The target is methylated-DNA--protein-cysteine methyltransferase from Campylobacteraceae, a DNA repair enzyme that takes alkyl groups from damaged guanine onto one of its own cysteines. The binder is a 65-residue minibinder.

Target sequence: MQKSYMKTPVGNLEIMADEIGIREINFTNNFINLDTKNTHIKKCIKELNEYFSGNLREFSVNLHIVATQFQRSVYEALLCIKYGKTATYGDIAKMINLPKSYRAVGNANSKNKIPIIIPCHRIVSQNSIGGYSGGIEIKKFLLDLESKFN
Starting binder sequence: QFKLNLSNMTKEEALMELEDMIEYYEEEIEDMIEEGGLDSEELIAYKVILNQYKELKKKYEKLSQ

Predicted structure:
């Protein structure tokens, strides 16, 4: 497992990958200037820079999603929510054919190891922005960014 | 209906899947009880499924691998 750090408008990100793809993106106060030879990390940093500049609508970097079968179904549904769009927890539950599972969807959403790229920030509550594992200020920033450039 | 497939998993992988399903059914059962459906056929079925997962988890915990 290799890692690198990047500075972004929402703070520092720790990016972790193996030979298959990106494993984790973590919000952190730490920064270490690491050169990486991992091509997935290099591409991830490039695409995240383009994303935060408003110049990227879809990520193409390879992901290595390590998750349970239920969690994976939620994350695959999340990946279908387009840039600048949002969905409710109930919408995701319907997409995975478990329409009453909205709380379990929320739990899986909060355990997302690859935020931003797997767009857990695009799930909202019916009448509010809802929560976010990185904090509501980051969620608000990401949603405002996508609304501005959509 | 979500179907869990444990074939060809390590003990650790299978336990992760079973723990996730136990949590799923525990939360769904709590929601049904809070809504006043204590004796519904759906609640009874969910409790049976939850118990099956708990028993299967116990079996996996006893494996030496």
């Amino acid at each position: 497992m290799q890692k690198s750090y990047m500075k972004t408008p929402v703070g520092n990100l720790e990016i972790m990958a193996d030979e298959i793809g990106i494993r984790e993106i973590n919000f952190t106060n730490n920064f270490i200037n690491l050169d990486t030879k991992n091509t997935h990390i290099k591409k991830c940093i490039k695409e995240l820079n383009e994303y935060f500049s408003g110049n990227l609508r879809e990520f193409s970097v390879n992901l290595h999603i390590v998750a349970t079968q239920f969690q994976r179904s939620v994350y695959e549904a999340l990946l279908c929510i387009k840039y600048g769009k949002t969905a409710t927890y109930g919408d995701i539950a319907k997409m995975i054919n478990l329409p009453k599972s909205y709380r379990a969807v929320g739990n899986a959403n909060s355990k997302n190891k690859i935020p931003i790229i797997i767009p857990c920030h695009r799930i909202v509550s019916q009448n509010s922005i809802g929560g976010y594992s990185g904090g509501i200020e980051i969620k608000k920033f990401l949603l405002d960014l996508e609304s501005k450039f959509n | 209906q979500f179907k869990l497939n444990l074939s060809n998993m390590t003990k650790e992988e299978a336990l992760m899947e079973l723990e996730d399903m136990i949590e799923y059914y525990e939360e769904e059962i709590e929601d049904m009880i809070e809504e006043g459906g204590l004796d519904s056929e759906e609640l009874i079925a969910y409790k049976v499924i939850l118990n099956q997962y708990k028993e299967l988890k116990k079996k996996y915990e006893k494996l030496s691998q």

The site combines a loop stretch (Ala67, Thr68, Leu98, Lys100, Ser101) with helical residues (Gln69, Phe70, Gln71, Ser73, Tyr102, Arg103, Ala104, Asn107, Lys111). It offers a greasy patch around Phe70 and Leu98, polar groups at Thr68 and Gln69, and positive charge at Lys100, Arg103 and Lys111.

In the starting design, the first incumbent, binder Phe2 lay against Gln69, Phe70 and Leu98, and the backbone of Asn5 hydrogen-bonded to Gln69. On helix 1, Glu17 and Asp20 served Thr68 and Gln69, Met21 and Tyr24 covered Phe70, Glu23 paired with Lys111, and Asp31 paired with Arg103. On helix 2, Glu42 paired with Lys100. Every structure and every verdict on binding below is a model's computed estimate; nothing was measured.

## Candidate 1: glutamate 34 to lysine

The first candidate, the incumbent carrying glutamate 34 to lysine, was predicted to underperform it in binding the target, so the starting design was retained. Glu34, on helix 1, had no steady target contact, and the model did not place Lys34 reliably. The contacts therefore do not explain the loss. One possible inference is charge: a lysine here would sit near the target's positive Arg103.

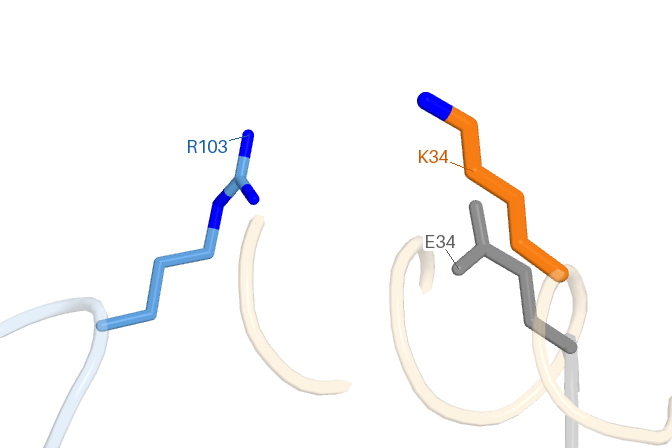
Glutamate 34 to lysine near target Arg103, with the old side chain in gray, the new one in orange and the target in blue. Each close-up shows one of several predicted models, with close polar atoms joined by dashes; a bond that most other predictions lack is treated as absent in the text.

## Candidate 2: phenylalanine 2 to tyrosine, glutamate 23 to methionine

The binding of this double variant was predicted to fall below that of the incumbent, which stayed in place. Phe2, in the N-terminal loop, had rested on Gln69, Phe70 and Leu98; Glu23, on helix 1, had hydrogen-bonded to Asn107 and formed a salt bridge with Lys111. Neither new side chain was positioned dependably. Methionine cannot pair with a lysine's charge, which probably contributed, but the two replacements were not separated.

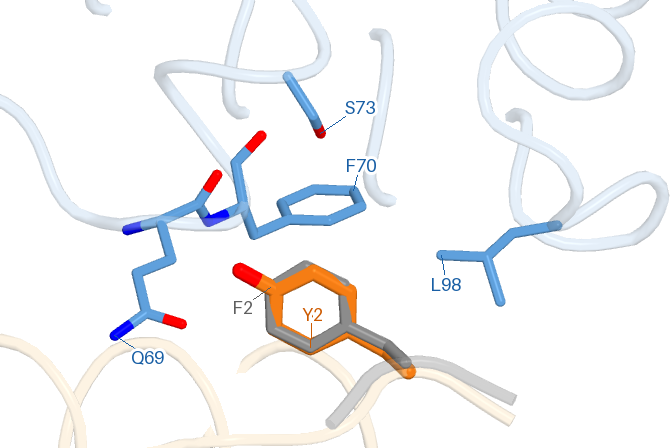
Phenylalanine 2 to tyrosine, with target residues Gln69, Phe70, Ser73 and Leu98.

## Candidate 3: glutamate 17 to glutamine, tyrosine 24 to arginine

In short, this candidate was predicted to bind the target far worse, and the incumbent was unchanged. On helix 1, Glu17 had lain against Thr68 and Gln69, its side chain hydrogen-bonding to the backbone of Gln69, while Tyr24 had covered Phe70, Ser101 and Ala104. The new contacts could not be read with confidence. Arginine puts charge where an aromatic ring had met a largely nonpolar surface, a plausible cause, though glutamine 17 may share the blame.

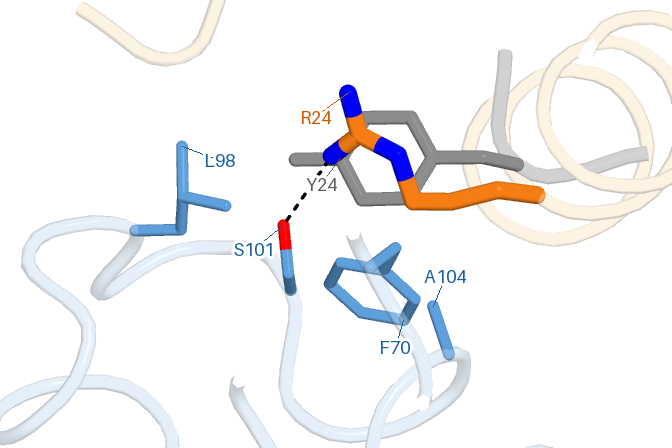
Tyrosine 24 to arginine, with target residues Phe70, Leu98, Ser101 and Ala104.

## Candidate 4: asparagine 5 to histidine

Asparagine 5 to histidine, placed in the incumbent, appeared unfavorable to predicted binding and was not carried forward. Asn5 sits in the N-terminal loop, where its backbone, not its side chain, hydrogen-bonded to Gln69. The pose of His5 was uncertain. Histidine also has a backbone able to hydrogen-bond, so the lost side chain does not directly account for the result; the bulkier ring may have disturbed the loop.

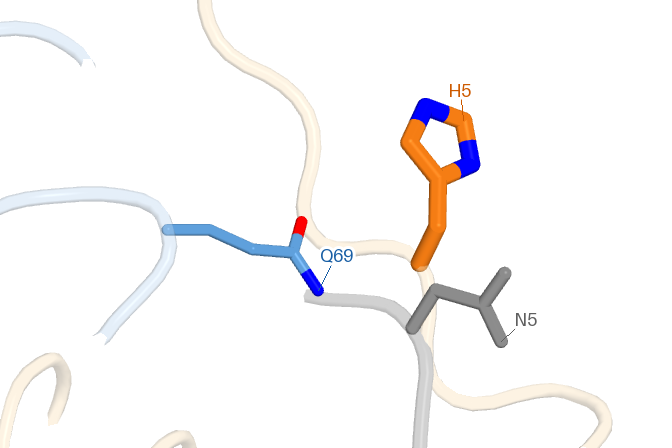
Asparagine 5 to histidine beside target Gln69.

## Candidate 5: glutamate 19 to aspartate

Under glutamate 19 to aspartate, the predicted affinity of the binder hardly moved, and the incumbent was kept. Residue 19 is on helix 1 but had no steady contact with the target before or after. The replacement preserved the negative charge and shortened the side chain slightly, so a neutral result is unsurprising.

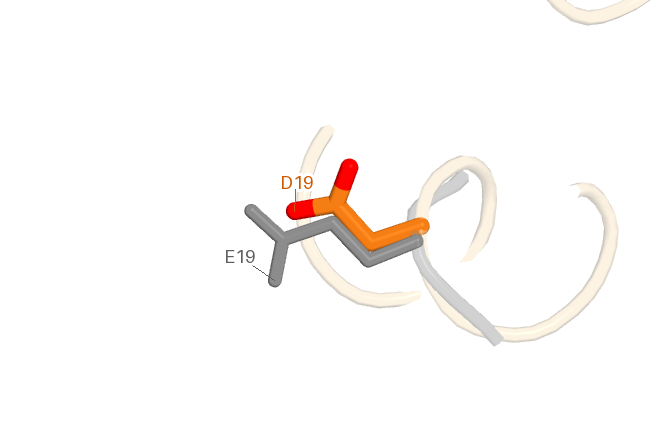
Glutamate 19 to aspartate, with no target residue close enough to be drawn.

## Candidate 6: asparagine 5 to glutamine, aspartate 20 to threonine

This candidate, carrying both replacements, was predicted to underperform the incumbent by a wide margin and was set aside. The backbone of Asn5 had bonded to Gln69, and Asp20, on helix 1, had both touched and hydrogen-bonded to Thr68. Neither replacement settled into a trustworthy pose. Threonine is uncharged and shorter than aspartate in polar reach, so it may serve Thr68 less well, but the share of each replacement is unknown.

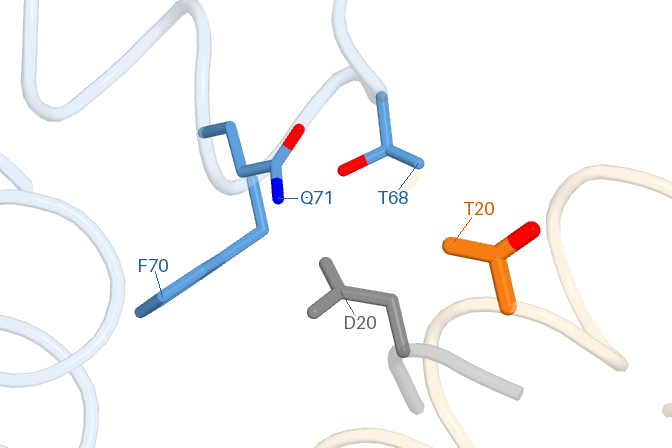
Aspartate 20 to threonine, with target residues Thr68, Phe70 and Gln71.

## Candidate 7: tyrosine 24 to phenylalanine

The binding of the tyrosine 24 to phenylalanine variant was predicted to outperform that of the incumbent, and this candidate took its place. The ring on helix 1 kept its contacts with Phe70, Ser101 and Ala104 and added Leu98. Glu28 also came to rest on Ser101, while the salt bridge from Glu42 to Lys100 disappeared from the model. The likely reason is polarity: without its hydroxyl, the ring is better matched to a mostly greasy patch.

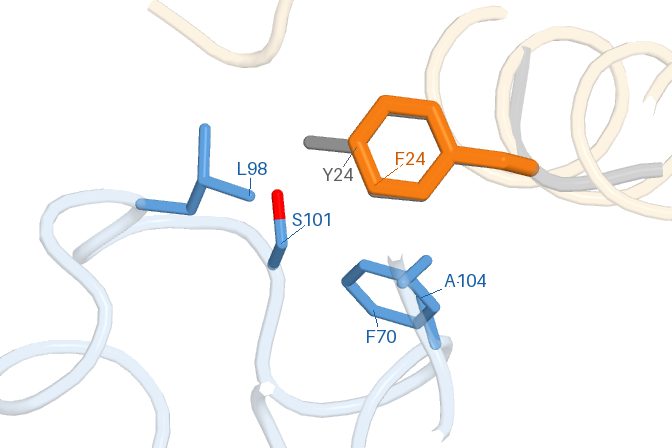
Tyrosine 24 to phenylalanine, with target residues Phe70, Leu98, Ser101 and Ala104.

## Candidate 8: aspartate 20 to serine, glutamate 28 to glutamine

In short, this pair was predicted to bind the target worse, and the incumbent with Phe24 remained. Ser20 kept only a faint touch on Thr68, where Asp20 had made a hydrogen bond. Gln28 exchanged Glu28's contact and hydrogen bond with Ser101 for a hydrogen bond to the backbone of Lys100. Met21's contact with Phe70 and Glu23's salt bridge with Lys111 were lost too. The weaker hold on Thr68 probably mattered, but the pair was never split.

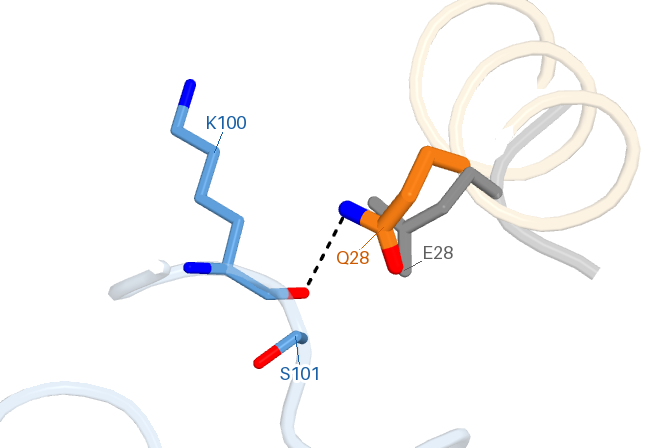
Glutamate 28 to glutamine, with target residues Lys100 and Ser101.

## Candidate 9: lysine 3 to glutamate, asparagine 5 to glutamine

Together, these two loop replacements seemed strongly unfavorable to predicted binding, and the incumbent stood. Lys3 had only grazed Gln69, whereas the backbone of Asn5 had hydrogen-bonded to it. The model gave no reliable position for either new residue. The contacts do not show which replacement did the damage, or how.

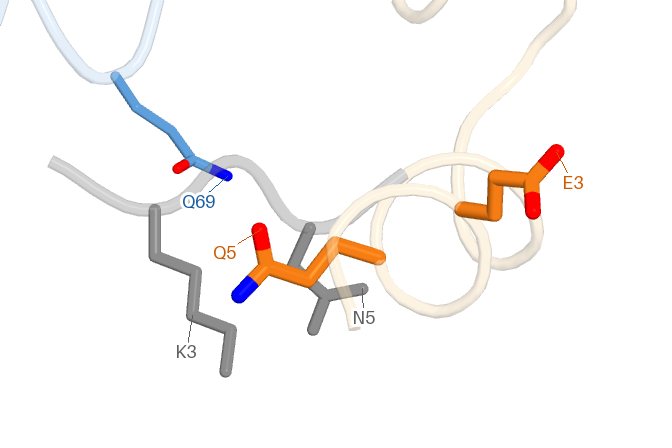
Lysine 3 to glutamate and asparagine 5 to glutamine beside target Gln69.

## Candidate 10: glutamate 17 to tyrosine, glutamate 28 to glutamine

Under this pair, the predicted affinity moved sharply downward, and the incumbent was retained. Glu17 had touched Thr68 and Gln69 and hydrogen-bonded to the backbone of Gln69; Glu28 had touched and hydrogen-bonded to Ser101. Neither replacement had a dependable pose. Tyrosine is much bulkier than glutamate and may not fit beside Thr68 and Gln69, though glutamine 28 could also have contributed.

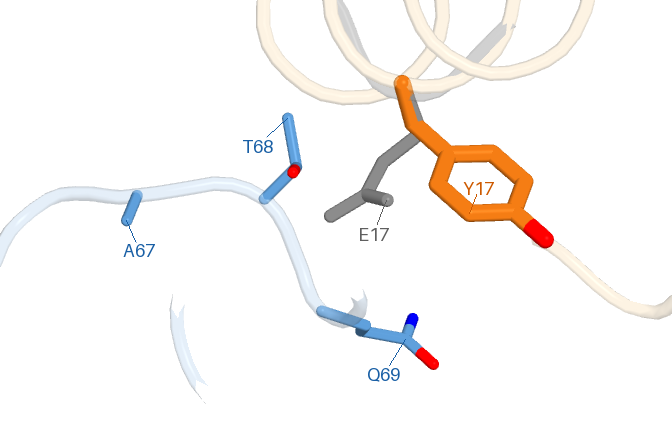
Glutamate 17 to tyrosine, laid onto the earlier design's pose, with target residues Ala67, Thr68 and Gln69.

## Candidate 11: glutamine 1 to valine, glutamate 17 to serine

This candidate, with one replacement at the N-terminus and one on helix 1, was predicted to fall far short of the incumbent, which was kept. Gln1 had made only marginal contact with target Asn97, while Glu17 had held Thr68 and Gln69. The new placements were unreliable. Serine is probably too short to replace glutamate's reach, although valine 1 was tested only alongside it.

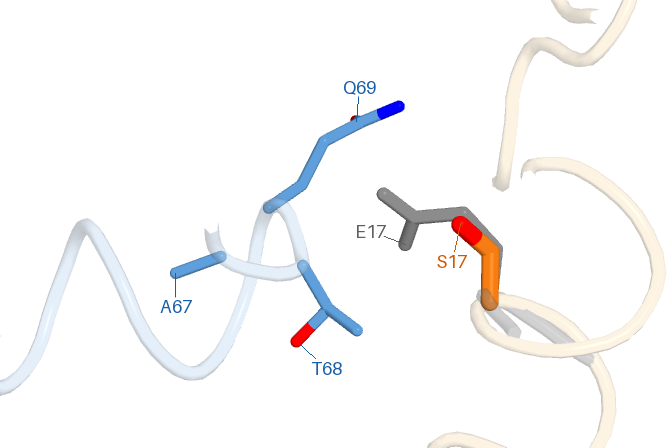
Glutamate 17 to serine, laid onto the earlier design's pose, with target residues Ala67, Thr68 and Gln69.

## Candidate 12: leucine 4 to isoleucine, glutamate 28 to methionine

The binding of this double variant was predicted to exceed that of the incumbent, and it became the new one. In the N-terminal loop, Ile4 kept Leu4's contact with Gln69. On helix 1, Met28 gave up Glu28's hydrogen bond to Ser101 but lay against both Lys100 and Ser101. The wider nonpolar contact from methionine may have helped, but the two replacements were not tested apart.

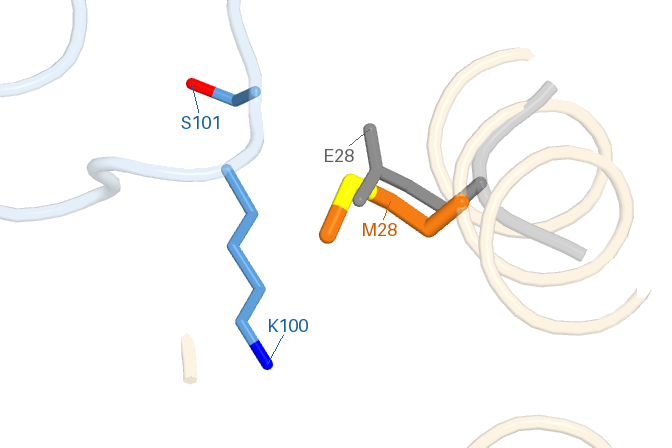
Glutamate 28 to methionine, with target residues Lys100 and Ser101.

## Candidate 13: phenylalanine 2 to valine

In short, the phenylalanine 2 to valine candidate was predicted to bind the target worse, so the incumbent held. Val2 kept Leu98 but lost Gln69 and Phe70. Elsewhere, Asp31 gained contact with Arg103 and Glu34 formed a salt bridge with it, yet these gains did not compensate. Valine is smaller and lacks an aromatic ring, which probably left this patch poorly covered.

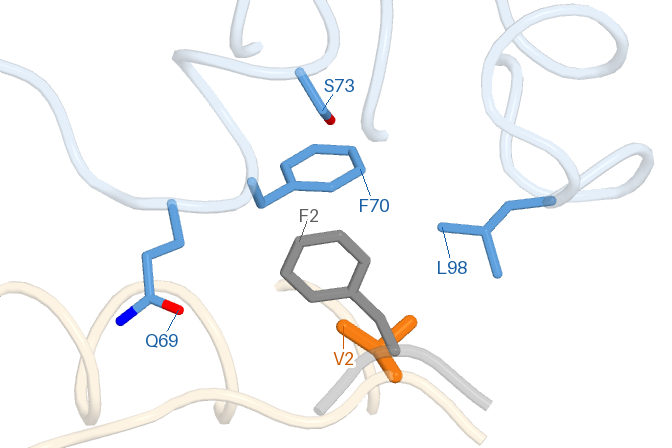
Phenylalanine 2 to valine, with target residues Gln69, Phe70, Ser73 and Leu98.

## Candidate 14: glutamate 27 to isoleucine, tyrosine 46 to histidine

This pair, placed in the incumbent, appeared favorable to predicted binding and was carried forward. On helix 1, Glu27 had touched Arg103 and hydrogen-bonded to Asn107; Ile27 rested on Arg103, Ala104 and Asn107. Asp31 also gained contact with Arg103. Residue 46, on helix 2, had no steady target contact before or after. Isoleucine's added nonpolar contact is the likelier source of the gain, but no variant isolated it.

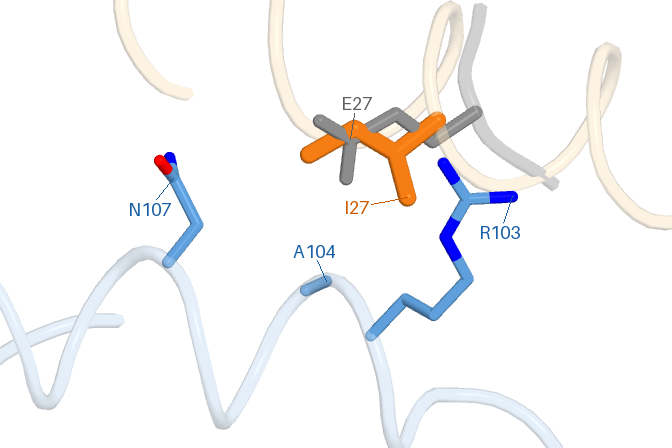
Glutamate 27 to isoleucine, with target residues Arg103, Ala104 and Asn107.

## Candidate 15: isoleucine 49 to serine, serine 64 to proline

Under these two replacements, the predicted affinity stayed about where it was, and the incumbent was unchanged. Residue 49, on helix 2, and residue 64, in the C-terminal loop, had no steady target contact in either version, which fits the neutral outcome.

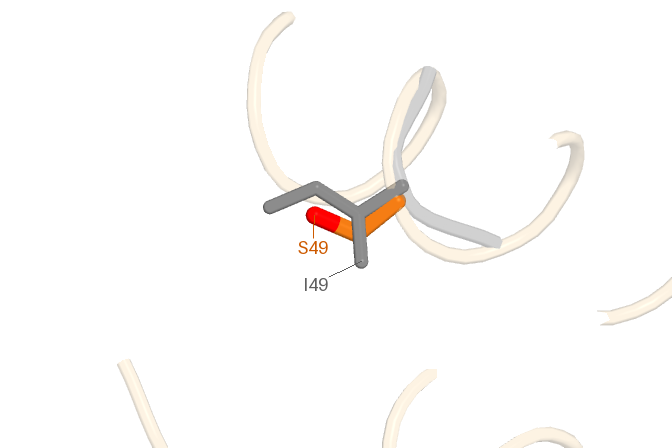
Isoleucine 49 to serine, with no target residue close enough to be drawn.

## Candidate 16: asparagine 8 to glycine

The candidate carrying asparagine 8 to glycine was predicted to match the incumbent in binding the target, and it was not adopted. Residue 8, in a loop, had no steady target contact before or after, so the interface gave no reason to expect a change.

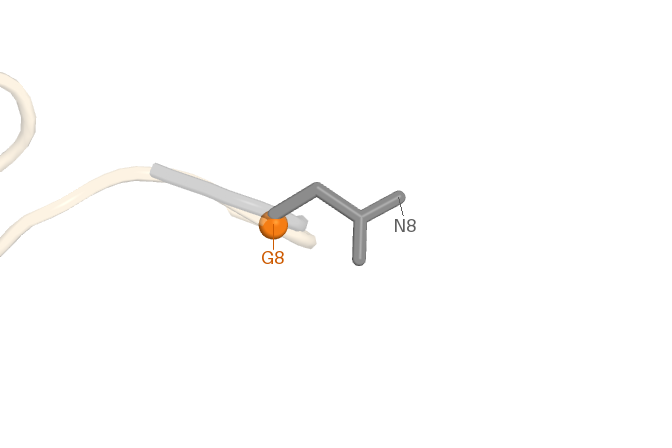
Asparagine 8 to glycine, with no target residue close enough to be drawn.

## The final design

The best design was therefore the incumbent set by candidate 14, with isoleucine 4, phenylalanine 24, isoleucine 27, methionine 28 and histidine 46. It was predicted to bind far better than the starting design, and its interface was modelled with confidence.

Final binder sequence: QFKINLSNMTKEEALMELEDMIEFYEIMIEDMIEEGGLDSEELIAHKVILNQYKELKKKYEKLSQ

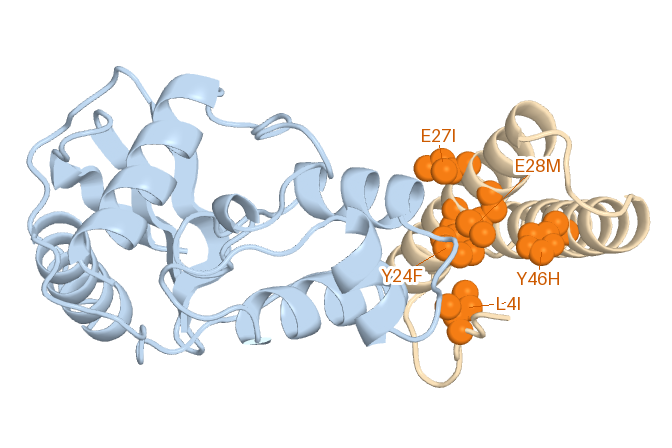
The whole final complex, with the target in pale blue, the binder in pale orange and the side chains that differ from the start as orange spheres.

## What this target wants from a binder

The predictions favor aromatic, nonpolar cover over Phe70 and its neighbors. Position 24 favored phenylalanine over tyrosine, and arginine there was part of a heavy loss. Position 2 favored phenylalanine: valine alone was worse, as was tyrosine alongside a second replacement.

At Thr68 and Gln69, the predictions favor keeping Glu17 and Asp20. Glutamine, tyrosine and serine at 17, and threonine and serine at 20, all appeared in losing candidates, though always in pairs. Asn5 is also best kept: histidine alone was worse, and glutamine featured in two large losses, even though the modelled bond comes from the backbone.

Along Lys100, Arg103, Ala104 and Asn107, nonpolar side chains at 27 and 28 looked favorable, with the credit shared with their partner replacements. Glutamine at 28 occurred only in losing pairs. Around them, acids answer the target's positive charge: Glu23 to Lys111, Glu30 and Asp31 to Arg103, and Glu42 to Lys100. Of these, only Glu23 was varied, in a losing pair. Lysine at 34 is best avoided.

Positions 8, 19, 49 and 64, away from the contacts, tolerated the replacements tried, but offered no predicted gain.